Interviewer: The target is Profilin-A from Physarum polycephalum: SWQAYVDDQLVGTGHVIGAAIIGHDGNVWASKNLSLKAGEGAKIVNGFKDSASVLSGGIFVDGQKYLTIKADDKSIYGKKGAGGVVLVKTGQSVLIGHYNETIQPGQATTVVEKLADYLRENGY

The starting nanobody, numbered sequentially along its chain, is: QVQLVESGGGLVQAGGSLRLSCAASGFTIRSSVMAWFRRAPGKEREFVAAIIVIFDRTYYTDSVKGRFTISRDHAKNTVSLQMNSLRPEDTAVYYCARARLFGDPSDEDRYDYWGQGTRVTVSA

Here is the predicted structure of the unmutated complex.
């Protein structure tokens, strides 16, 4: 199930403290320790189509605004203090990881990007 | 085209060891779930071991835990099964199998490609 990917391959690694998988329609397929507010899913998906907008205006996840430090058609990374978010788009989904000061940003990006690679290589 | 070719089977005395190898072509194992199943004479095929290759996460049926080790080699695009402390009841044809996504590793219906098998005979 999609929840098993969130539980086992994202949060369960210890390299993100919260995670979600959403479809390109903005709907949440699964989540743990991360609750998107109304409209956030759609805005996240649209951010991959309009990098300039999210670079200038930031990205909102779970009601928190993150300063966008990287944005292209496949990845958006946001920072807020010592924590941040990692957003990676696949063919059918967007993976979202949230990390705090106890986690190195590179650990979080690696975990989310690896799962994204796995999904892309399998048609998702 | 996807192909899986098993090797390393043979005749061995009880208490001995064998190493099975599964060479994959037509896909990279990195993004796959790889598994070993076996079919003893007169019995249904049963799950032995599996690995989610990208995450190096392994699963074993209870009767082989501590004796068998599944591993992968990205450079050779192979999966191996090290079988130690072999018993006569391990006598079977061993099959390598591939699934695209993680799920119940023991559910053989999840696997979309199968090798032709390699025979292992363990004599008393």
């Amino acid at each position: 199930s999609w929840q098993a990917y969130v539980d086992d391959q994202l949060v369960g690694t210890g390299h993100v403290i919260g995670a979600a998988i959403i479809g390109h329609d903005g709907n949440v397929w699964a989540s743990k320790n991360l609750s998107l507010k109304a409209g956030e899913g759609a805005k996240i998906v649209n951010g991959f189509k309009d990098s300039a907008s999210v670079l200038s205006g930031g990205i909102f996840v779970d009601g928190q605004k993150y300063l966008t430090i990287k944005a292209d058609d496949k990845s958006i990374y946001g920072k807020k203090g010592a924590g941040g978010v990692v957003l990676v788009k696949t063919g059918q989904s967007v993976l979202i990881g949230h990390y705090n000061e106890t986690i190195q940003p590179g650990q979080a990006t690696t975990v989310v990007e690896k799962l994204a690679d796995y999904l892309r290589e399998n048609g998702y | 085209q996807v192909q899986l070719v098993e090797s390393g089977g043979g005749l061995v005395q009880a208490g001995g060891s064998l190493r099975l190898s599964c060479a994959a072509s037509g896909f990279t194992i990195r993004s796959s779930v790889m598994a070993w199943f076996r079919r003893a004479p007169g019995k249904e095929r049963e799950f032995v071991a599996a690995i989610i290759v990208i995450f190096d996460r392994t699963y074993y049926t209870d009767s082989v835990k501590g004796r068998f080790t599944i591993s992968r080699d990205h450079a050779k695009n192979t999966v191996s099964l090290q079988m130690n402390s072999l018993r006569p009841e391990d006598t079977a044809v061993y099959y390598c199998a591939r699934a695209r996504l993680f799920g119940d590793p023991s559910d053989e219906d999840r696997y979309d490609y199968w090798g032709q098998g390699t025979r292992v005979t363990v004599s008393a």

Designer: All structures and binding effects here are model predictions, so experiments might show something different.

Interviewer: What does the first step, Ser31Thr + Ile52Ala in the binder, do?

Designer: It gives a poorer predicted binder, so the start remains the template, the design we build on. CDR1 gains a methyl group and CDR2 loses hydrophobic bulk, but neither design is placed reliably on the target, so contacts cannot explain the loss.

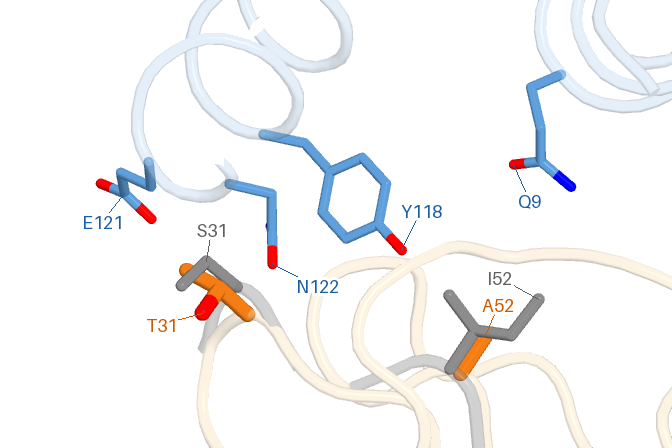
Ser31Thr + Ile52Ala near target Gln9, Tyr118, Glu121 and Asn122, with old side chains gray, new ones orange and target residues blue. Here and below, any dashes link polar atoms that lie close in one sampled model; the discussion ignores those that don't recur across predictions.

Interviewer: What about Gly103Ser, in CDR3?

Designer: Predicted affinity rises, and this becomes the template. The binder now has a defined placement, although Ser103 makes no consistent contact with the target. Serine is less flexible than glycine, so it may steady the loop.

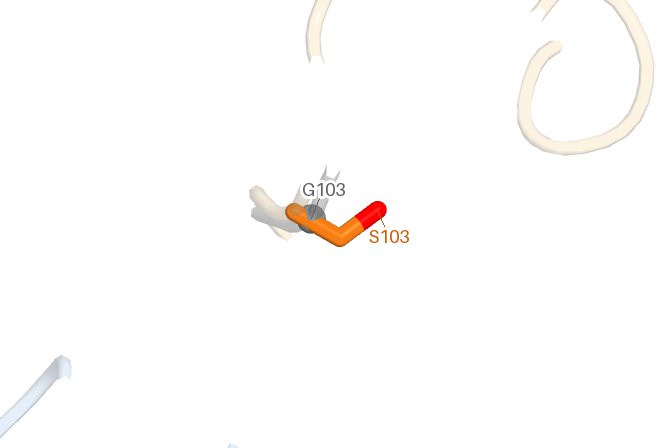
Gly103Ser, with no target residue close enough to draw.

Interviewer: And Ser31Met, in CDR1?

Designer: Predicted binding is about the same, so serine stays. It hydrogen-bonds to target Glu121 and, through its backbone, Asn122, whereas methionine lies against target Tyr118 and Glu121. Hydrogen bonds appear elsewhere, but binder Arg30 loses its salt bridge to Glu121, so the changes may cancel.

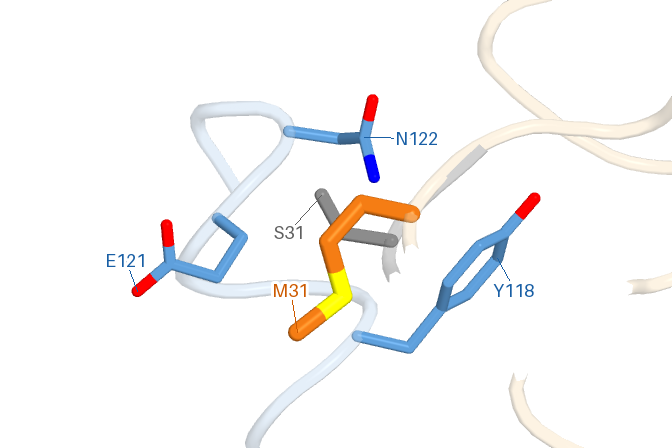
Ser31Met beside target Tyr118, Glu121 and Asn122.

Interviewer: How does Ile54Tyr + Ala99Met fare?

Designer: It brings a slight predicted gain, and both are carried forward. In CDR2, Tyr54 rests against target Lys114 and Tyr118, as isoleucine did, while CDR3 position 99 has no lasting contact in either form. Binder Leu101 also reaches target Tyr5, and Ser103 bonds to the backbone of target Ser1. The broader ring may cover the helix better, but neither substitution can be credited alone.

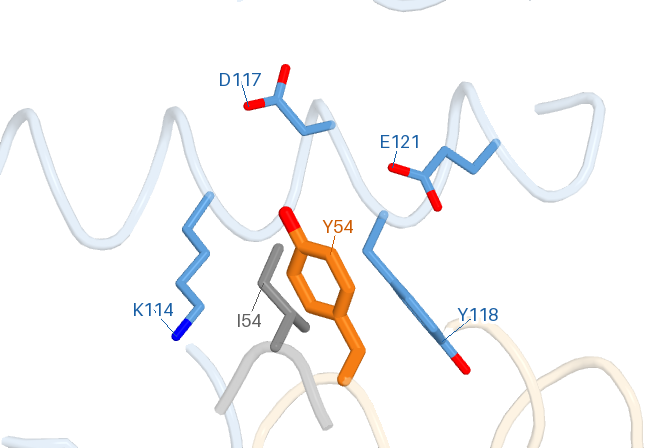
Ile54Tyr with target Lys114, Asp117, Tyr118 and Glu121.

Interviewer: What happens with Arg100Ile, in CDR3?

Designer: Predicted affinity falls, and arginine is retained. It hydrogen-bonds to the backbone of target Asn122, which an isoleucine side chain cannot do. The variant has no dependable placement, suggesting that this polar link helps position the loop.

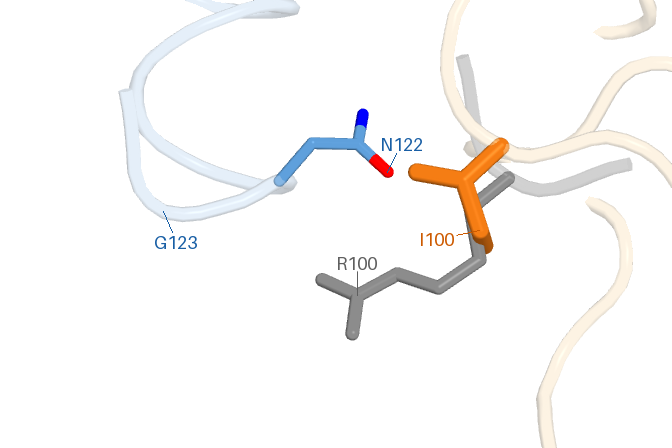
Arg100Ile near target Asn122 and Gly123.

Interviewer: And next door, Leu101Ile?

Designer: That is a far better predicted binder and the new template. Isoleucine keeps leucine's contacts with target Tyr118, Asn122 and Tyr124 but gives up Tyr5. Binder Phe102 now meets target Tyr118, and binder Ser31 shifts its backbone hydrogen bond from Asn122 to Tyr118 while releasing Glu121. Branching closer to the backbone may let the loop fit better around Tyr118.

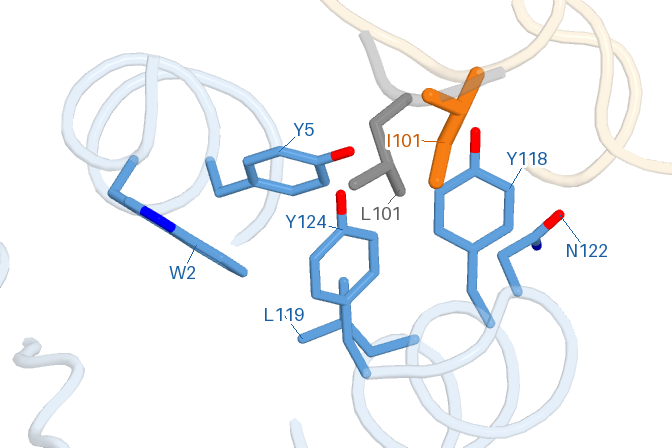
Leu101Ile among target Trp2, Tyr5, Tyr118, Leu119, Asn122 and Tyr124.

Interviewer: What comes of Phe55Met + Phe102Leu?

Designer: A large predicted loss, so both phenylalanines stay. In CDR2, Phe55 sits against target Gln9, Lys114, Leu115 and Tyr118, while CDR3's Phe102 covers target Ala4, Tyr5, Asp8, Gln9 and Tyr118. Each ring thus spans two helical stretches. The replacements are hydrophobic too, yet no reliable arrangement emerges. Ring shape probably matters, though this step cannot say at which position.

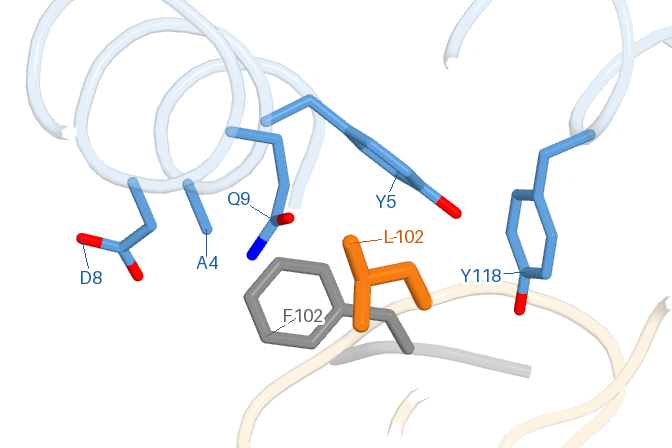
Phe102Leu with target Ala4, Tyr5, Asp8, Gln9 and Tyr118.

Interviewer: How about Ile101Tyr?

Designer: It is far inferior by the score, and isoleucine remains. The fit against target Tyr118, Asn122 and Tyr124 gives way to an uncertain placement. A site that distinguishes leucine from isoleucine plausibly lacks room for a long, rigid ring.

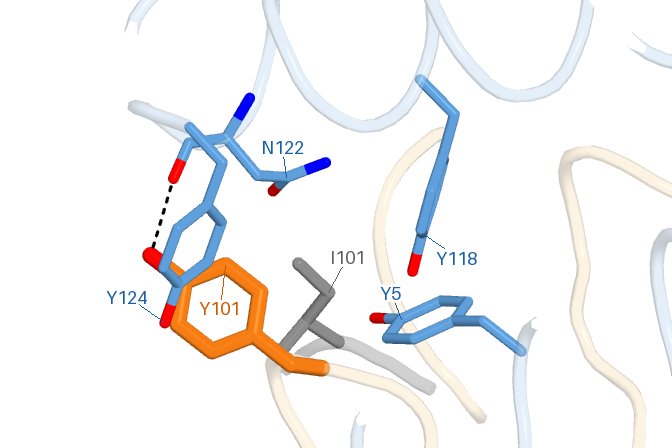
Ile101Tyr beside target Tyr5, Tyr118, Asn122 and Tyr124.

Interviewer: What does Phe102Lys do?

Designer: Predicted affinity falls sharply, leaving the template unchanged. Lysine still reaches target Tyr5 and Tyr118, hydrogen-bonding to the latter, but no longer covers Ala4, Asp8 or Gln9. Binder Ile101 loses its packing too. A narrow, charged chain seems unable to support the loop as the ring does.

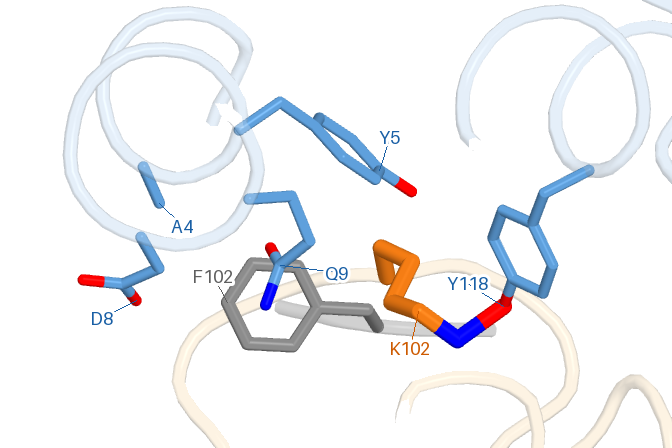
Phe102Lys with target Ala4, Tyr5, Asp8, Gln9 and Tyr118.

Interviewer: And Ser103Gly, restoring the starting residue?

Designer: The predicted loss is large, so serine is kept. Either residue only grazes target Ser1, but with glycine, binder Phe102 loses its backbone hydrogen bond to target Tyr5 and its packing against Tyr118. This fits the idea that serine works indirectly, by holding CDR3 in shape.

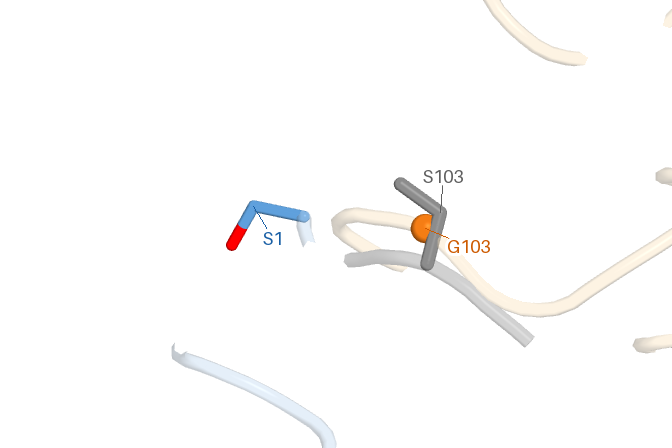
Ser103Gly near target Ser1.

Interviewer: In CDR1, what is the effect of Arg30Leu?

Designer: It makes a far poorer predicted binder and is set aside. Arginine forms a salt bridge with target Glu121, whereas leucine is uncharged and leaves the binder's position unresolved. Positive charge probably helps here, although Ser31Met lost that bridge at little cost on an earlier template.

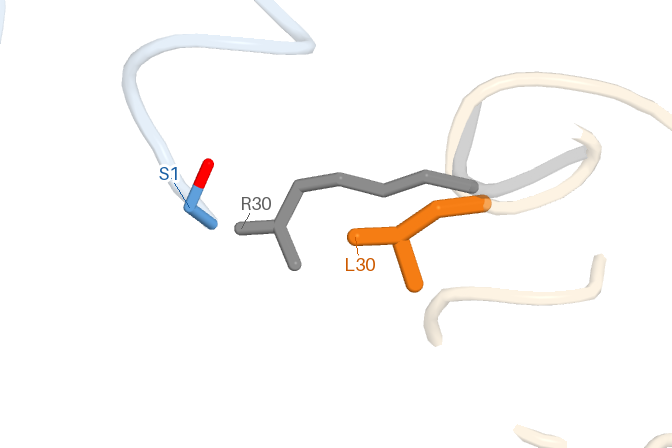
Arg30Leu, with the old binder laid onto the new pose and target Ser1 drawn.

Interviewer: What about Arg57Thr, in CDR2?

Designer: It is a predicted loss, so arginine stays. Arginine lies along target Asp8 and hydrogen-bonds to its backbone, while threonine bonds to target Gln9 instead. Binder Phe102 also loses its packing on target Tyr118. The shorter side chain may lack the reach to preserve the arrangement.

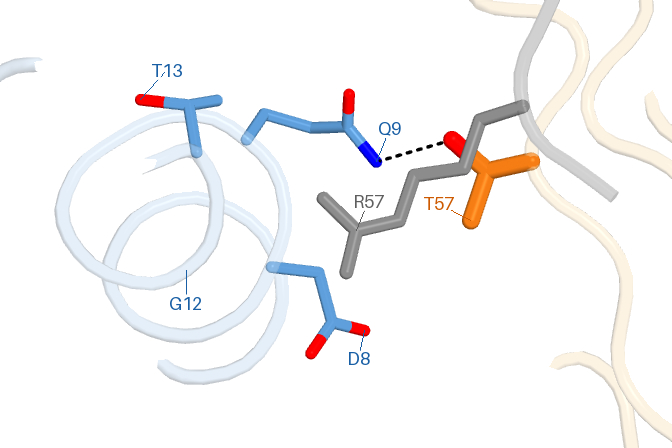
Arg57Thr beside target Asp8, Gln9, Gly12 and Thr13.

Interviewer: How does Phe102Glu compare with the template?

Designer: It is probably inferior by the score, and is not adopted. Glutamate keeps the backbone hydrogen bond to target Tyr5 and bonds to the backbone of target Ser1, but all the ring's packing disappears. New contacts elsewhere, including binder Ile52 against target Tyr118, may partly compensate.

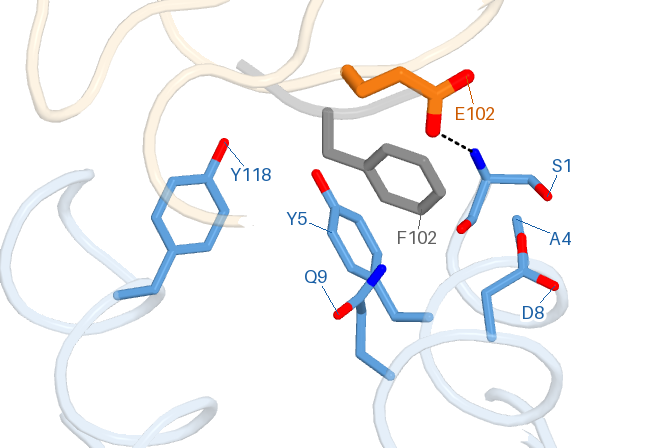
Phe102Glu with target Ser1, Ala4, Tyr5, Asp8, Gln9 and Tyr118.

Interviewer: And Arg57Asn?

Designer: Predicted affinity falls, and the template stands. Like threonine, asparagine trades target Asp8 for a hydrogen bond to Gln9, and binder Phe102 again stops packing against target Tyr118. The repeated pattern suggests that polarity alone cannot replace arginine's length or charge.

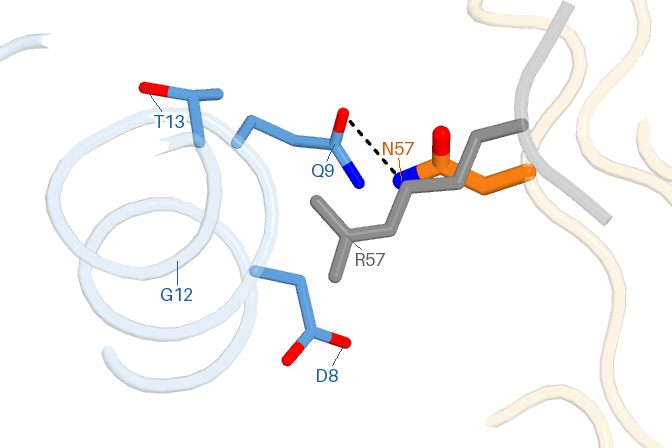
Arg57Asn beside target Asp8, Gln9, Gly12 and Thr13.

Interviewer: What follows from Ser31Met + Phe55Trp?

Designer: A large predicted loss, and neither is kept. Tryptophan touches the same target residues as phenylalanine, while methionine exchanges serine's hydrogen bond to target Asn122 for packing against Tyr118 and Glu121. Binder Arg30 and Tyr59 lose their links to target Glu121 and Asp8, respectively, perhaps displaced by the added bulk. Ser31Met was neutral on a different template, so tryptophan cannot take sole blame.

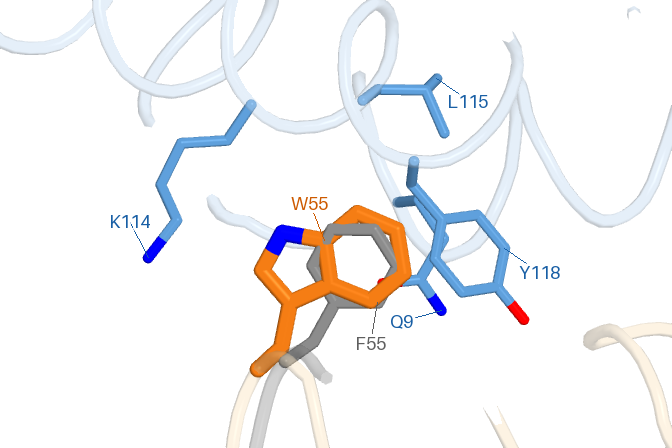
Phe55Trp with target Gln9, Lys114, Leu115 and Tyr118.

Interviewer: What does Arg30Lys do?

Designer: Predicted affinity is essentially unchanged, and the template keeps arginine. Lysine makes the same salt bridge with target Glu121. Taken with the leucine result, this suggests that positive charge matters more than which residue supplies it.

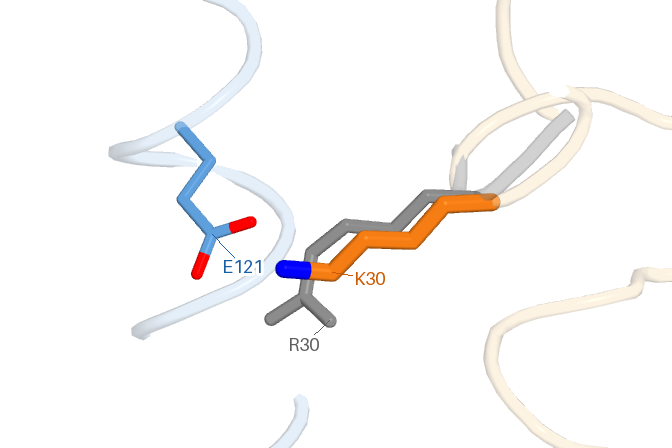
Arg30Lys beside target Glu121.

Interviewer: Which design ranks highest overall?

Designer: The one carrying Ile54Tyr + Ala99Met + Leu101Ile + Gly103Ser. It is a far better predicted binder than the start, with moderate confidence in its modelled interface. Its sequence is: QVQLVESGGGLVQAGGSLRLSCAASGFTIRSSVMAWFRRAPGKEREFVAAIIVYFDRTYYTDSVKGRFTISRDHAKNTVSLQMNSLRPEDTAVYYCARMRIFSDPSDEDRYDYWGQGTRVTVSA

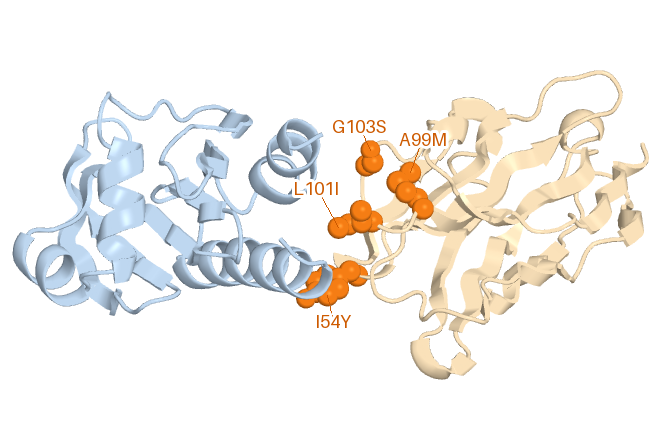
The whole final complex, with the target pale blue, the binder pale orange and side chains that differ from the start as orange spheres.

Interviewer: So what does this target want from a binder?

Designer: The predictions favor a closely fitted hydrophobic cluster around target Tyr118. The binder supplies phenylalanines at 55 and 102 to span the helices, isoleucine at 101, and tyrosine at 54, whose own benefit is uncertain. Serine at 103 is favored over glycine, probably for loop shape.

Around that cluster, they favor polar anchors on the binder: arginine or lysine at 30 for target Glu121, Arg57 and Tyr59 for target Asp8, and Ser31 and Arg100 near target Asn122. They argue against leucine at 30, short polar residues at 57, isoleucine at 100, tyrosine at 101, charge at 102, and enlarging 31 and 55 together.